# Mutating a minibinder against a Ferroplasma protein

The target is a nucleotide-binding domain containing protein from Ferroplasma sp.: MISIVVGSMTEITEKQIMYVQKSIANNRKSSKNTVVLYYLRDMHFNRIKNKNFLREISISDTLIMSGGETAYSLLDASGFDYLISGEQIMPLISTGIISGGLFNGLHYIIKGGSIGEIDIYEKMIEYAAENFGTG

The starting binder has 84 residues: MRLRPQASVVVTVSGDDYEIAVARDDDDRRYLFLKSLNSRPLWLQARYSEDDLDRAVAQVRNFARAFLDDDDADELIEALKALV

A model of the two together, with the target as the first chain:
Amino acid sequence: MISIVVGSMTEITEKQIMYVQKSIANNRKSSKNTVVLYYLRDMHFNRIKNKNFLREISISDTLIMSGGETAYSLLDASGFDYLISGEQIMPLISTGIISGGLFNGLHYIIKGGSIGEIDIYEKMIEYAAENFGTG
Amino acid sequence: MRLRPQASVVVTVSGDDYEIAVARDDDDRRYLFLKSLNSRPLWLQARYSEDDLDRAVAQVRNFARAFLDDDDADELIEALKALV
């Protein structure tokens, strides 16, 4: 299971949303990994810090966090200890493993401030599916 | 996993303090790490070997750029390069 959290309208375009939603629908049809997009417009801090929301995404194998503020807010709320760095996918996109807290043992992908290409979220989903698997 | 710092420096960028270090674990594996000292620790560990230091530095840089402006991230990375 792959959870994608986008905390701000400045981190994703409407075209990117449409493209990734088509990819998510196609994955369901082909019995591939389940992917859920959480679009948290305007950084709804109450939702990021909500214990039920954090538990919901904690069942994931991979947590994709778009934007540094979103990533820090989620990691901080989770009570994590540190990140173990993995391979970089491309500039501004980091991967690794979360150590400690509610997200302990989850793979992460963190996308930096660059908007990227229309298919950037699909590329992150494909990388996670191919390299992190269902753990 | 416990890391033993071999060399470290604290760098202030945009009013926030970061610890940059080169460290080893109990098996003498080499790591770069970046740690925020401000509110809660944001701590990244990047393992490397002698032949792939540039890759490990790029991993730390790529991570830092998710949270910091390019100039601030570059300042942290220049401090890291000075340690190695």

The site centres on a target strand carrying Y82, L83 and S85, which pairs with binder strand 4 through backbone hydrogen bonds. Binder helix 1 reaches the target's Q88–I93 stretch and the target helix bearing G68 and A71.

All structures and binding effects here are computed, not measured in a laboratory. Each candidate mutates the reference, the best design so far. Target residues are labelled as such; all others belong to the binder.

## Candidate 1

Problem: R65, in helix 1, rests against target L92. Is predicted binding better after R65→G, or not?

Solution: Not better; about unchanged, so the reference stays. Glycine only grazes target L92, while M1, P41 and F63 gain contacts with target Y82, F80 and S94, respectively. The arginine seems dispensable.

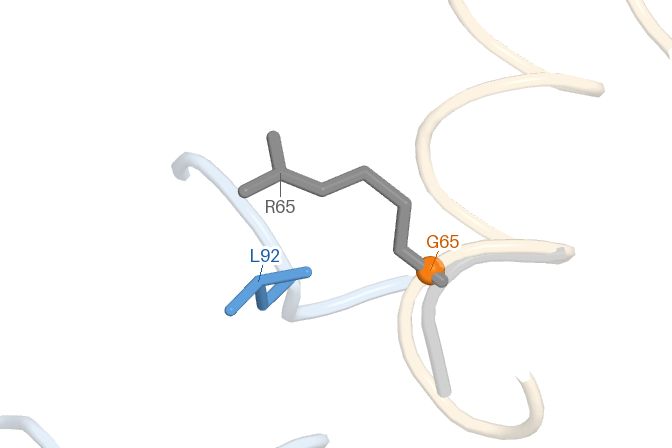
R65→G beside target L92, with the old side chain gray, the new one orange and target residues blue. Only one of the repeated predictions is pictured each time, with dashes for its possible hydrogen bonds; a bond that most other predictions lack is treated as absent in the text.

## Candidate 2

Problem: Loop residue L42 grazes target F80. Q45, in strand 4, meets target Y82 and pairs with target L83 and S85, while helix residue F63 touches target L83. Is L42→Y/Q45→D/F63→M predicted to compromise binding?

Solution: Yes, severely, and no reliable binding position emerges. Aspartate, a poor strand former, may disturb the pairing, but the mutations cannot be judged separately.

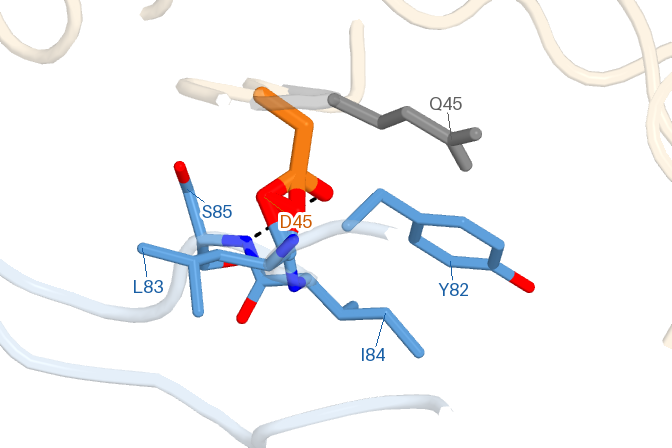
Q45→D with target Y82, L83, I84 and S85.

## Candidate 3

Problem: W43, in strand 4, lies against target Y82 and pairs with target L83. Report the expected binding outcome of W43→R.

Solution: Likely improved, and this becomes the reference. Arginine keeps both contacts, lies along target F80 and D81, and hydrogen-bonds to their backbone. Its flexible, positively charged side chain plausibly suits this aromatic and acidic patch.

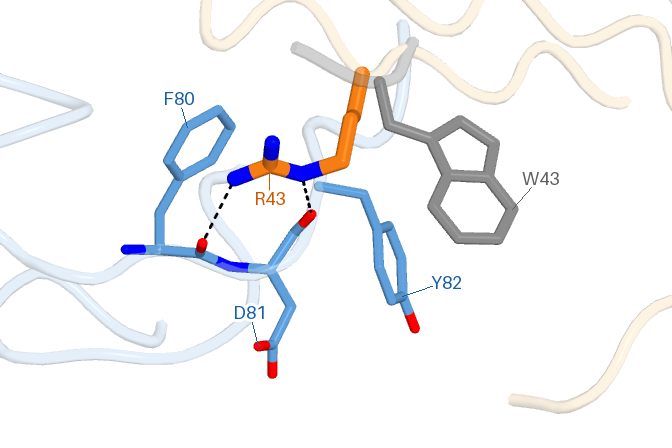
W43→R with target F80, D81 and Y82.

## Candidate 4

Problem: Loop residue R2 has no lasting target contact. For predicted binding, is R2→K an upgrade or a downgrade?

Solution: Neither; a sideways move, not kept. Lysine also makes no lasting contact, although R40 gains a hydrogen bond to target Y72. Swapping like charges outside the interface probably matters little.

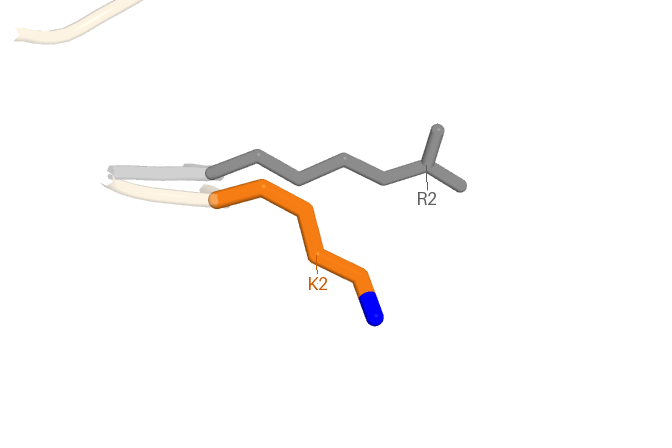
R2→K, with no target residue near enough to draw.

## Candidate 5

Problem: Loop residue P41 touches target Y72, D76 and F80. In helix 1, N62 hydrogen-bonds to target L92, I93 and S94, and F67 nestles among target G68, A71, Y72 and I110. Is modelled binding better after P41→K/N62→R/F67→Y, or not?

Solution: Not. It's far worse, with no dependable placement. Longer charged side chains, or a hydroxyl in a hydrophobic patch, could be responsible.

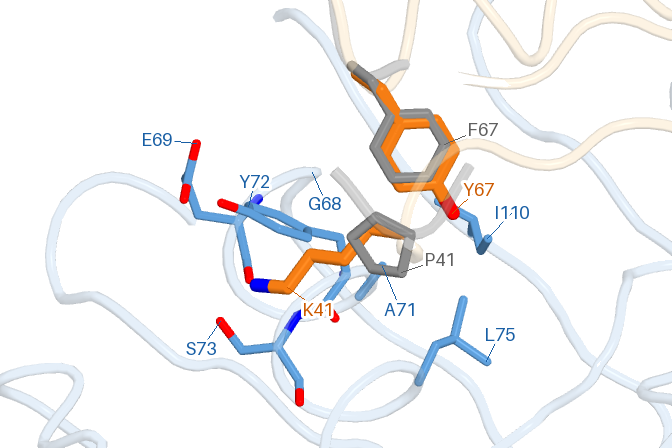
F67→Y/P41→K with target G68, A71, Y72, L75 and I110.

## Candidate 6

Problem: P41 and F67 both contact the target helix around Y72, and R65 now just brushes target L92. Does P41→I/R65→K/F67→L compromise predicted binding?

Solution: Yes, badly, leaving the binder's position uncertain. Leucine is hydrophobic but may not fill the space of a phenyl ring, though the other mutations could contribute.

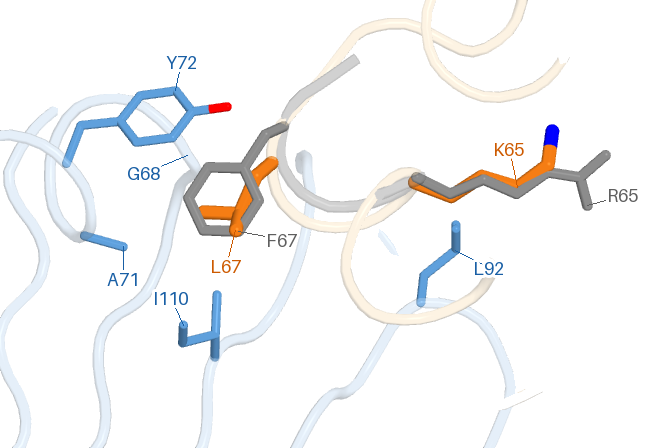
F67→L/R65→K with target G68, A71, Y72, L92 and I110.

## Candidate 7

Problem: Loop residue R40 forms a salt bridge with target E69, strand residue L44 covers target L83 and S85, and N62 bonds to target backbone. Report the expected binding outcome of R40→E/L44→K/N62→D.

Solution: Likely much impaired, without a convincing complex. Reversing a salt-bridge charge, burying a lysine and losing asparagine's hydrogen-bond donor are all plausible causes.

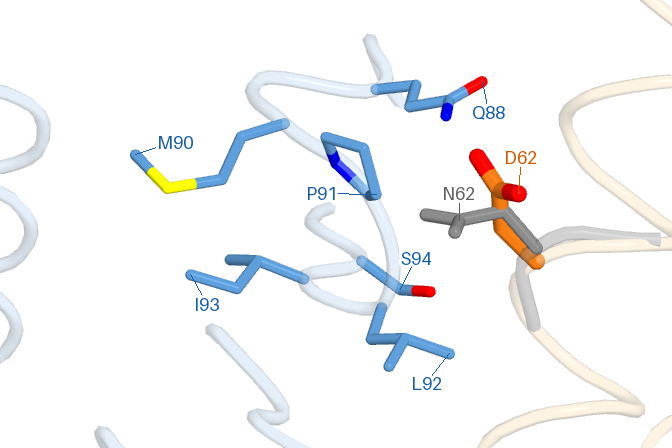
N62→D with target Q88 and M90 through S94.

## Candidate 8

Problem: N62 touches target Q88 and hydrogen-bonds to target S94 and the backbone of target L92 and I93. For computed binding, is N62→A an upgrade or a downgrade?

Solution: Neither, so asparagine stays. Alanine fits against target L92, I93 and S94, while R55 gains contacts with target G86, E87 and I89. These may offset the lost hydrogen bonds.

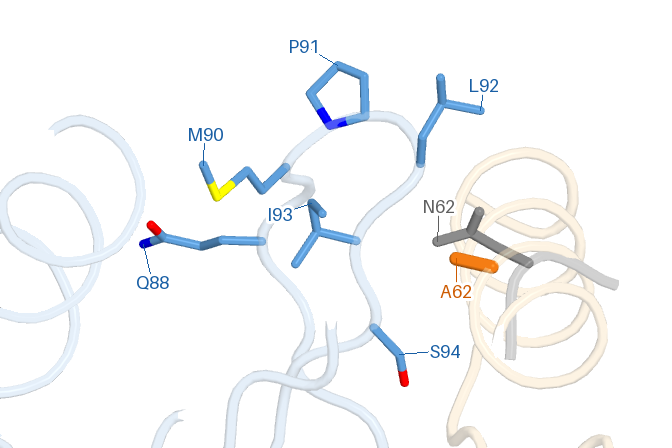
N62→A with target Q88 and M90 through S94.

## Candidate 9

Problem: F67 sits among target G68, A71, Y72 and I110. Is predicted binding better after F67→Q, or not?

Solution: Not. It's much worse, and the binder cannot be placed reliably. This lone mutation shows that the position matters: a polar amide is probably a poor substitute for a ring on this largely nonpolar surface.

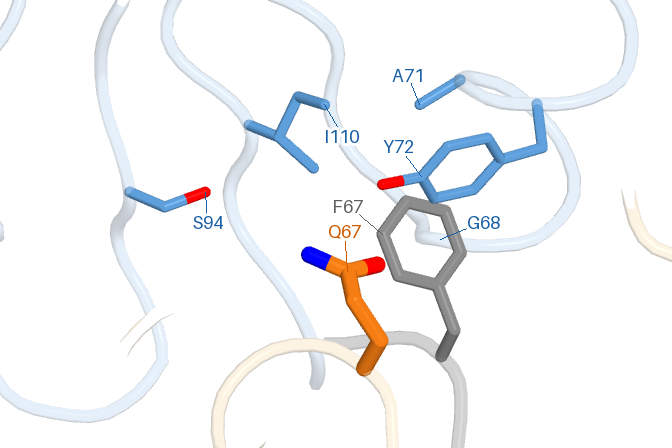
F67→Q with target G68, A71, Y72, S94 and I110.

## Candidate 10

Problem: P41 touches target Y72, D76 and F80, Q45 lies against target Y82, and helix residue Q59 hydrogen-bonds to the backbone of target G86. Does P41→S/Q45→I/Q59→R compromise modelled binding?

Solution: No, it's an improvement, and all three enter the reference. I45 keeps the strand pairing and adds target I84, R59 hydrogen-bonds to target S85, and S41 makes only glancing contact. R43 loses its bonds to target F80 and D81, so these seem optional. Isoleucine's strand preference and hydrophobicity may help, but its share is not isolated.

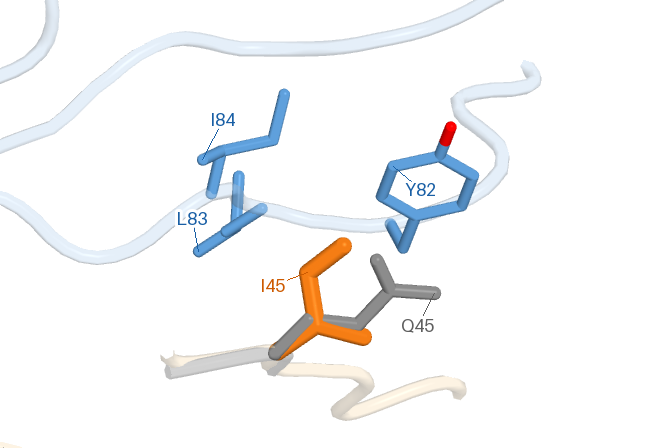
Q45→I with target Y82, L83 and I84.

## Candidate 11

Problem: F33, in strand 3, has no persistent target contact. Report the expected binding outcome of F33→A.

Solution: Likely improved, and carried forward. Alanine does not engage the target either, and R59 and N62 lose bonds to the backbone of target S85 and M90, respectively. The contacts do not explain the gain.

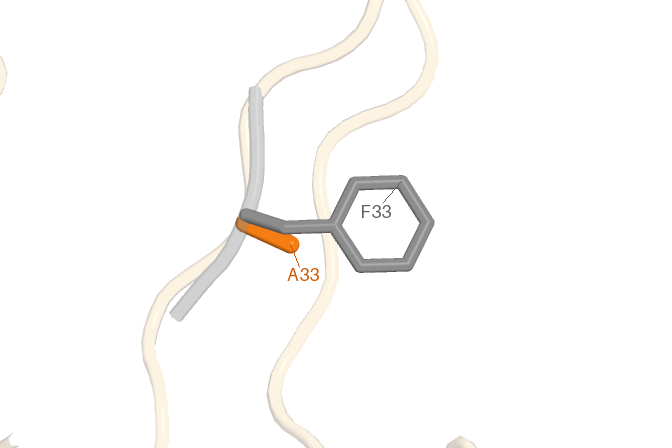
F33→A, with no target residue near enough to draw.

## Candidate 12

Problem: Loop residue S39 leans on target Y72. For predicted binding, is S39→L an upgrade or a downgrade?

Solution: Neither; a sideways move, and serine remains. Leucine meets the same ring, and target F80 trades contact with R43 for S41. Extra hydrophobic bulk apparently adds little here.

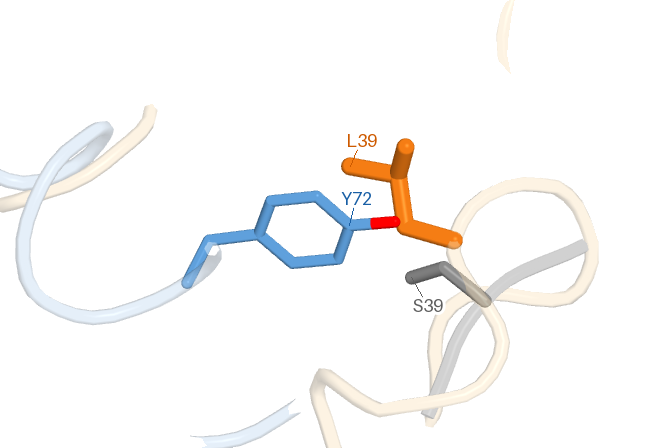
S39→L with target Y72.

## Candidate 13

Problem: R40 now engages target F80 and forms a salt bridge with target D81. N62 bonds to target L92 and I93, and helix residue A66 skims target G68, I110 and G112. Is computed binding better after R40→L/N62→W/A66→V, or not?

Solution: Not. It's far worse. L40 loses the salt bridge, and W62 hydrogen-bonds to target Q88 instead of the backbone. V66 reaches target L92 and I110, but F67 loses target Y72 and I110. Added bulk may unseat the helix.

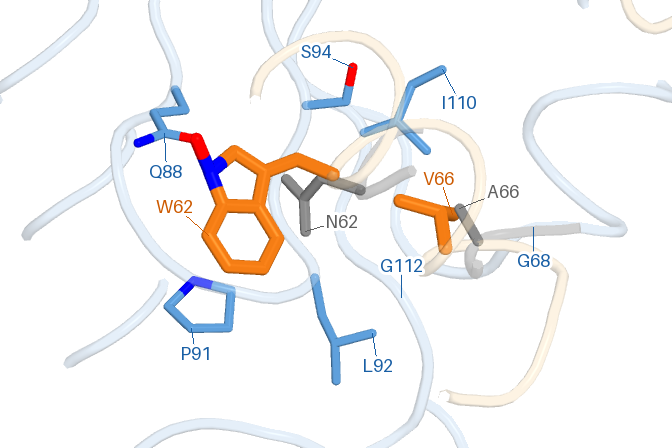
N62→W/A66→V with target G68, Q88, P91, L92 and I110.

## Candidate 14

Problem: R43 and I45 pair with the target strand and together cover target F80, Y82 and I84, while N62 bonds to target L92 and I93. Does R43→H/I45→V/N62→P compromise predicted binding?

Solution: Yes, heavily, and no trustworthy arrangement appears. Proline may distort helix 1, and the shorter strand side chains may cover less of the target.

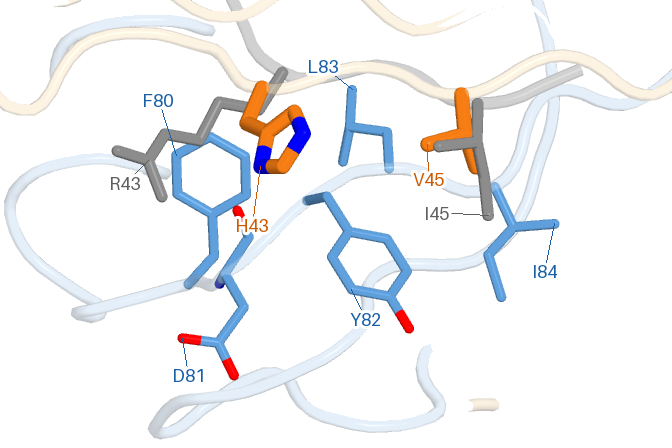
I45→V/R43→H with target F80 through I84.

## Candidate 15

Problem: R40 holds target F80 and D81, while L44 and F63 converge on target L83. Report the expected binding outcome of R40→Y/L44→F/F63→V.

Solution: Likely greatly impaired, with no clear docking position. Redistributing bulk around target L83 may spoil the fit, and tyrosine cannot supply the salt bridge.

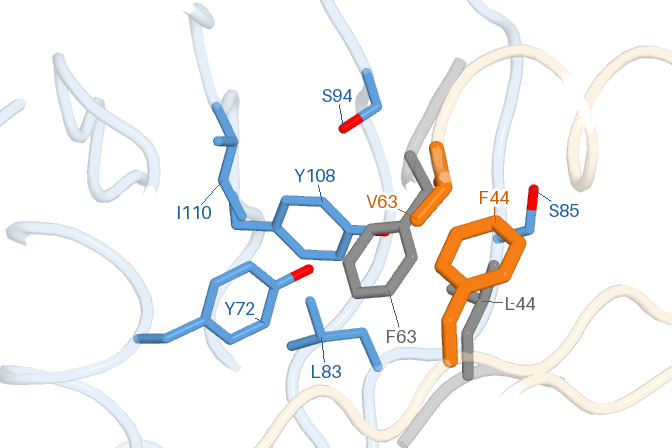
L44→F/F63→V with target L83, S85, S94, Y108 and I110.

## Candidate 16

Problem: L44 presses against target L83 and S85. For modelled binding, is L44→I an upgrade or a downgrade?

Solution: A large downgrade. Isoleucine touches the same residues, and N62 even gains a bond to the backbone of target M90, so the contacts offer no explanation. Branching closer to the backbone may fit this spot poorly.

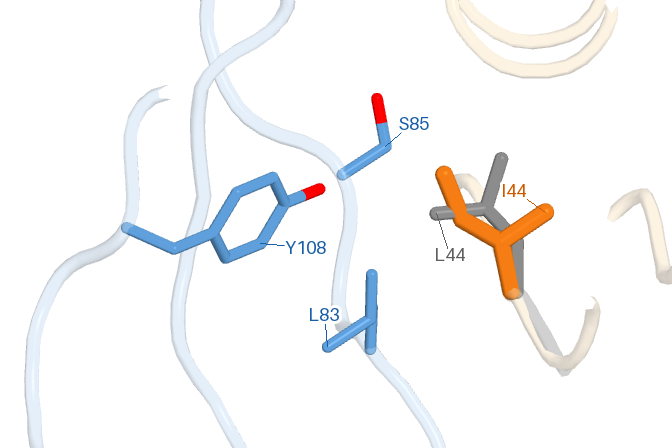
L44→I with target L83, S85 and Y108.

## Candidate 17

Problem: Along helix 1, R55 has no stable target contact, A58 grazes target Q88, and R65 rests on target L92. Is predicted binding better after R55→N/A58→D/R65→M, or not?

Solution: Better, yes, and all three join the reference. M65 keeps the contact with target L92, while N55 and D58 merely brush target E87 and Q88. N62 gains hydrogen bonds to target Q88 and M90, and R59 shifts its backbone bond from target G86 to S85. Methionine may suit its nonpolar neighbour, or reduced positive charge may settle the helix; neither effect is isolated.

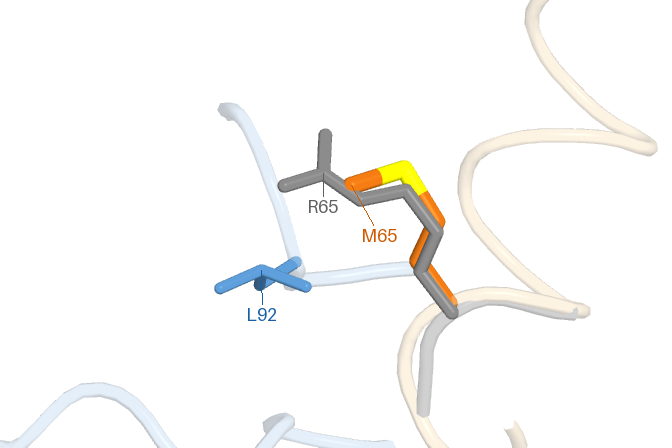
R65→M with target L92.

## Candidate 18

Problem: I45 covers target Y82 and I84, R59 bonds to target S85, and N62 bonds to target Q88, M90, L92 and I93. Does I45→E/R59→N/N62→T compromise expected binding?

Solution: Yes, greatly, and the binder sits differently. E45 retains only its backbone bond to target L83, N59 bonds to target S85, S94 and Y108, and T62 touches target I110. The new bonds apparently cannot replace the lost strand contacts and N62 network.

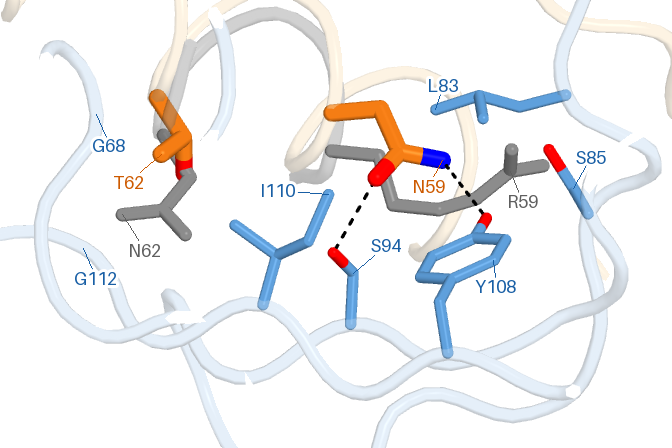
N62→T/R59→N with target L83, S85, S94, Y108 and I110.

## The resulting design

Candidate 17 is the overall best, predicted to bind far better than the start. It carries F33→A/P41→S/W43→R/Q45→I/R55→N/A58→D/Q59→R/R65→M.

Its sequence is: MRLRPQASVVVTVSGDDYEIAVARDDDDRRYLALKSLNSRSLRLIARYSEDDLDNAVDRVRNFAMAFLDDDDADELIEALKALV

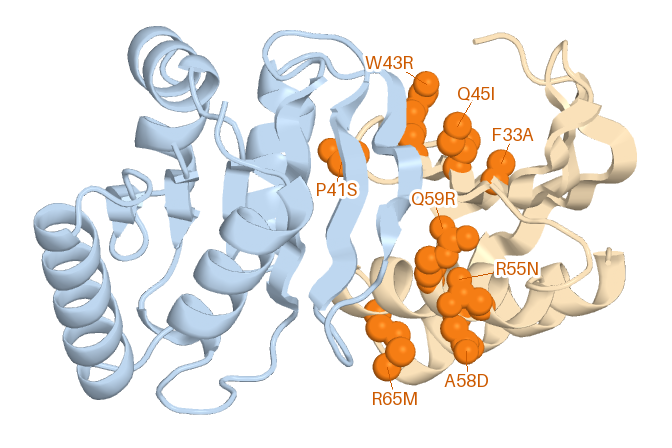
The final complex, with the target pale blue, the binder pale orange and side chains that differ from the start as orange spheres.

## What this target wants

The predictions favor a binder strand paired with target L83 and S85. It carries arginine at 43 beside target F80 and Y82, leucine specifically at 44, and a hydrophobic strand former such as isoleucine at 45, over target Y82 and I84. Nearby, R40 offers a positive charge to target D81.

On helix 1, they favor phenylalanine at 67 among target G68, A71, Y72 and I110, with F63 covering target L83. The best design also has a hydrogen-bond donor at 59 for target S85 and methionine at the tolerant position 65. Position 62 takes asparagine for bonding to target backbone, though alanine does about as well. Outside the interface, alanine is preferred to phenylalanine at 33, for unclear reasons.

The clearest predicted hazards are glutamine at 67 and even isoleucine at 44. Acidic residues at 45, bulky or charged residues or proline at 62, and replacements of R40 or F63 also look risky, but that evidence comes only from combined mutations.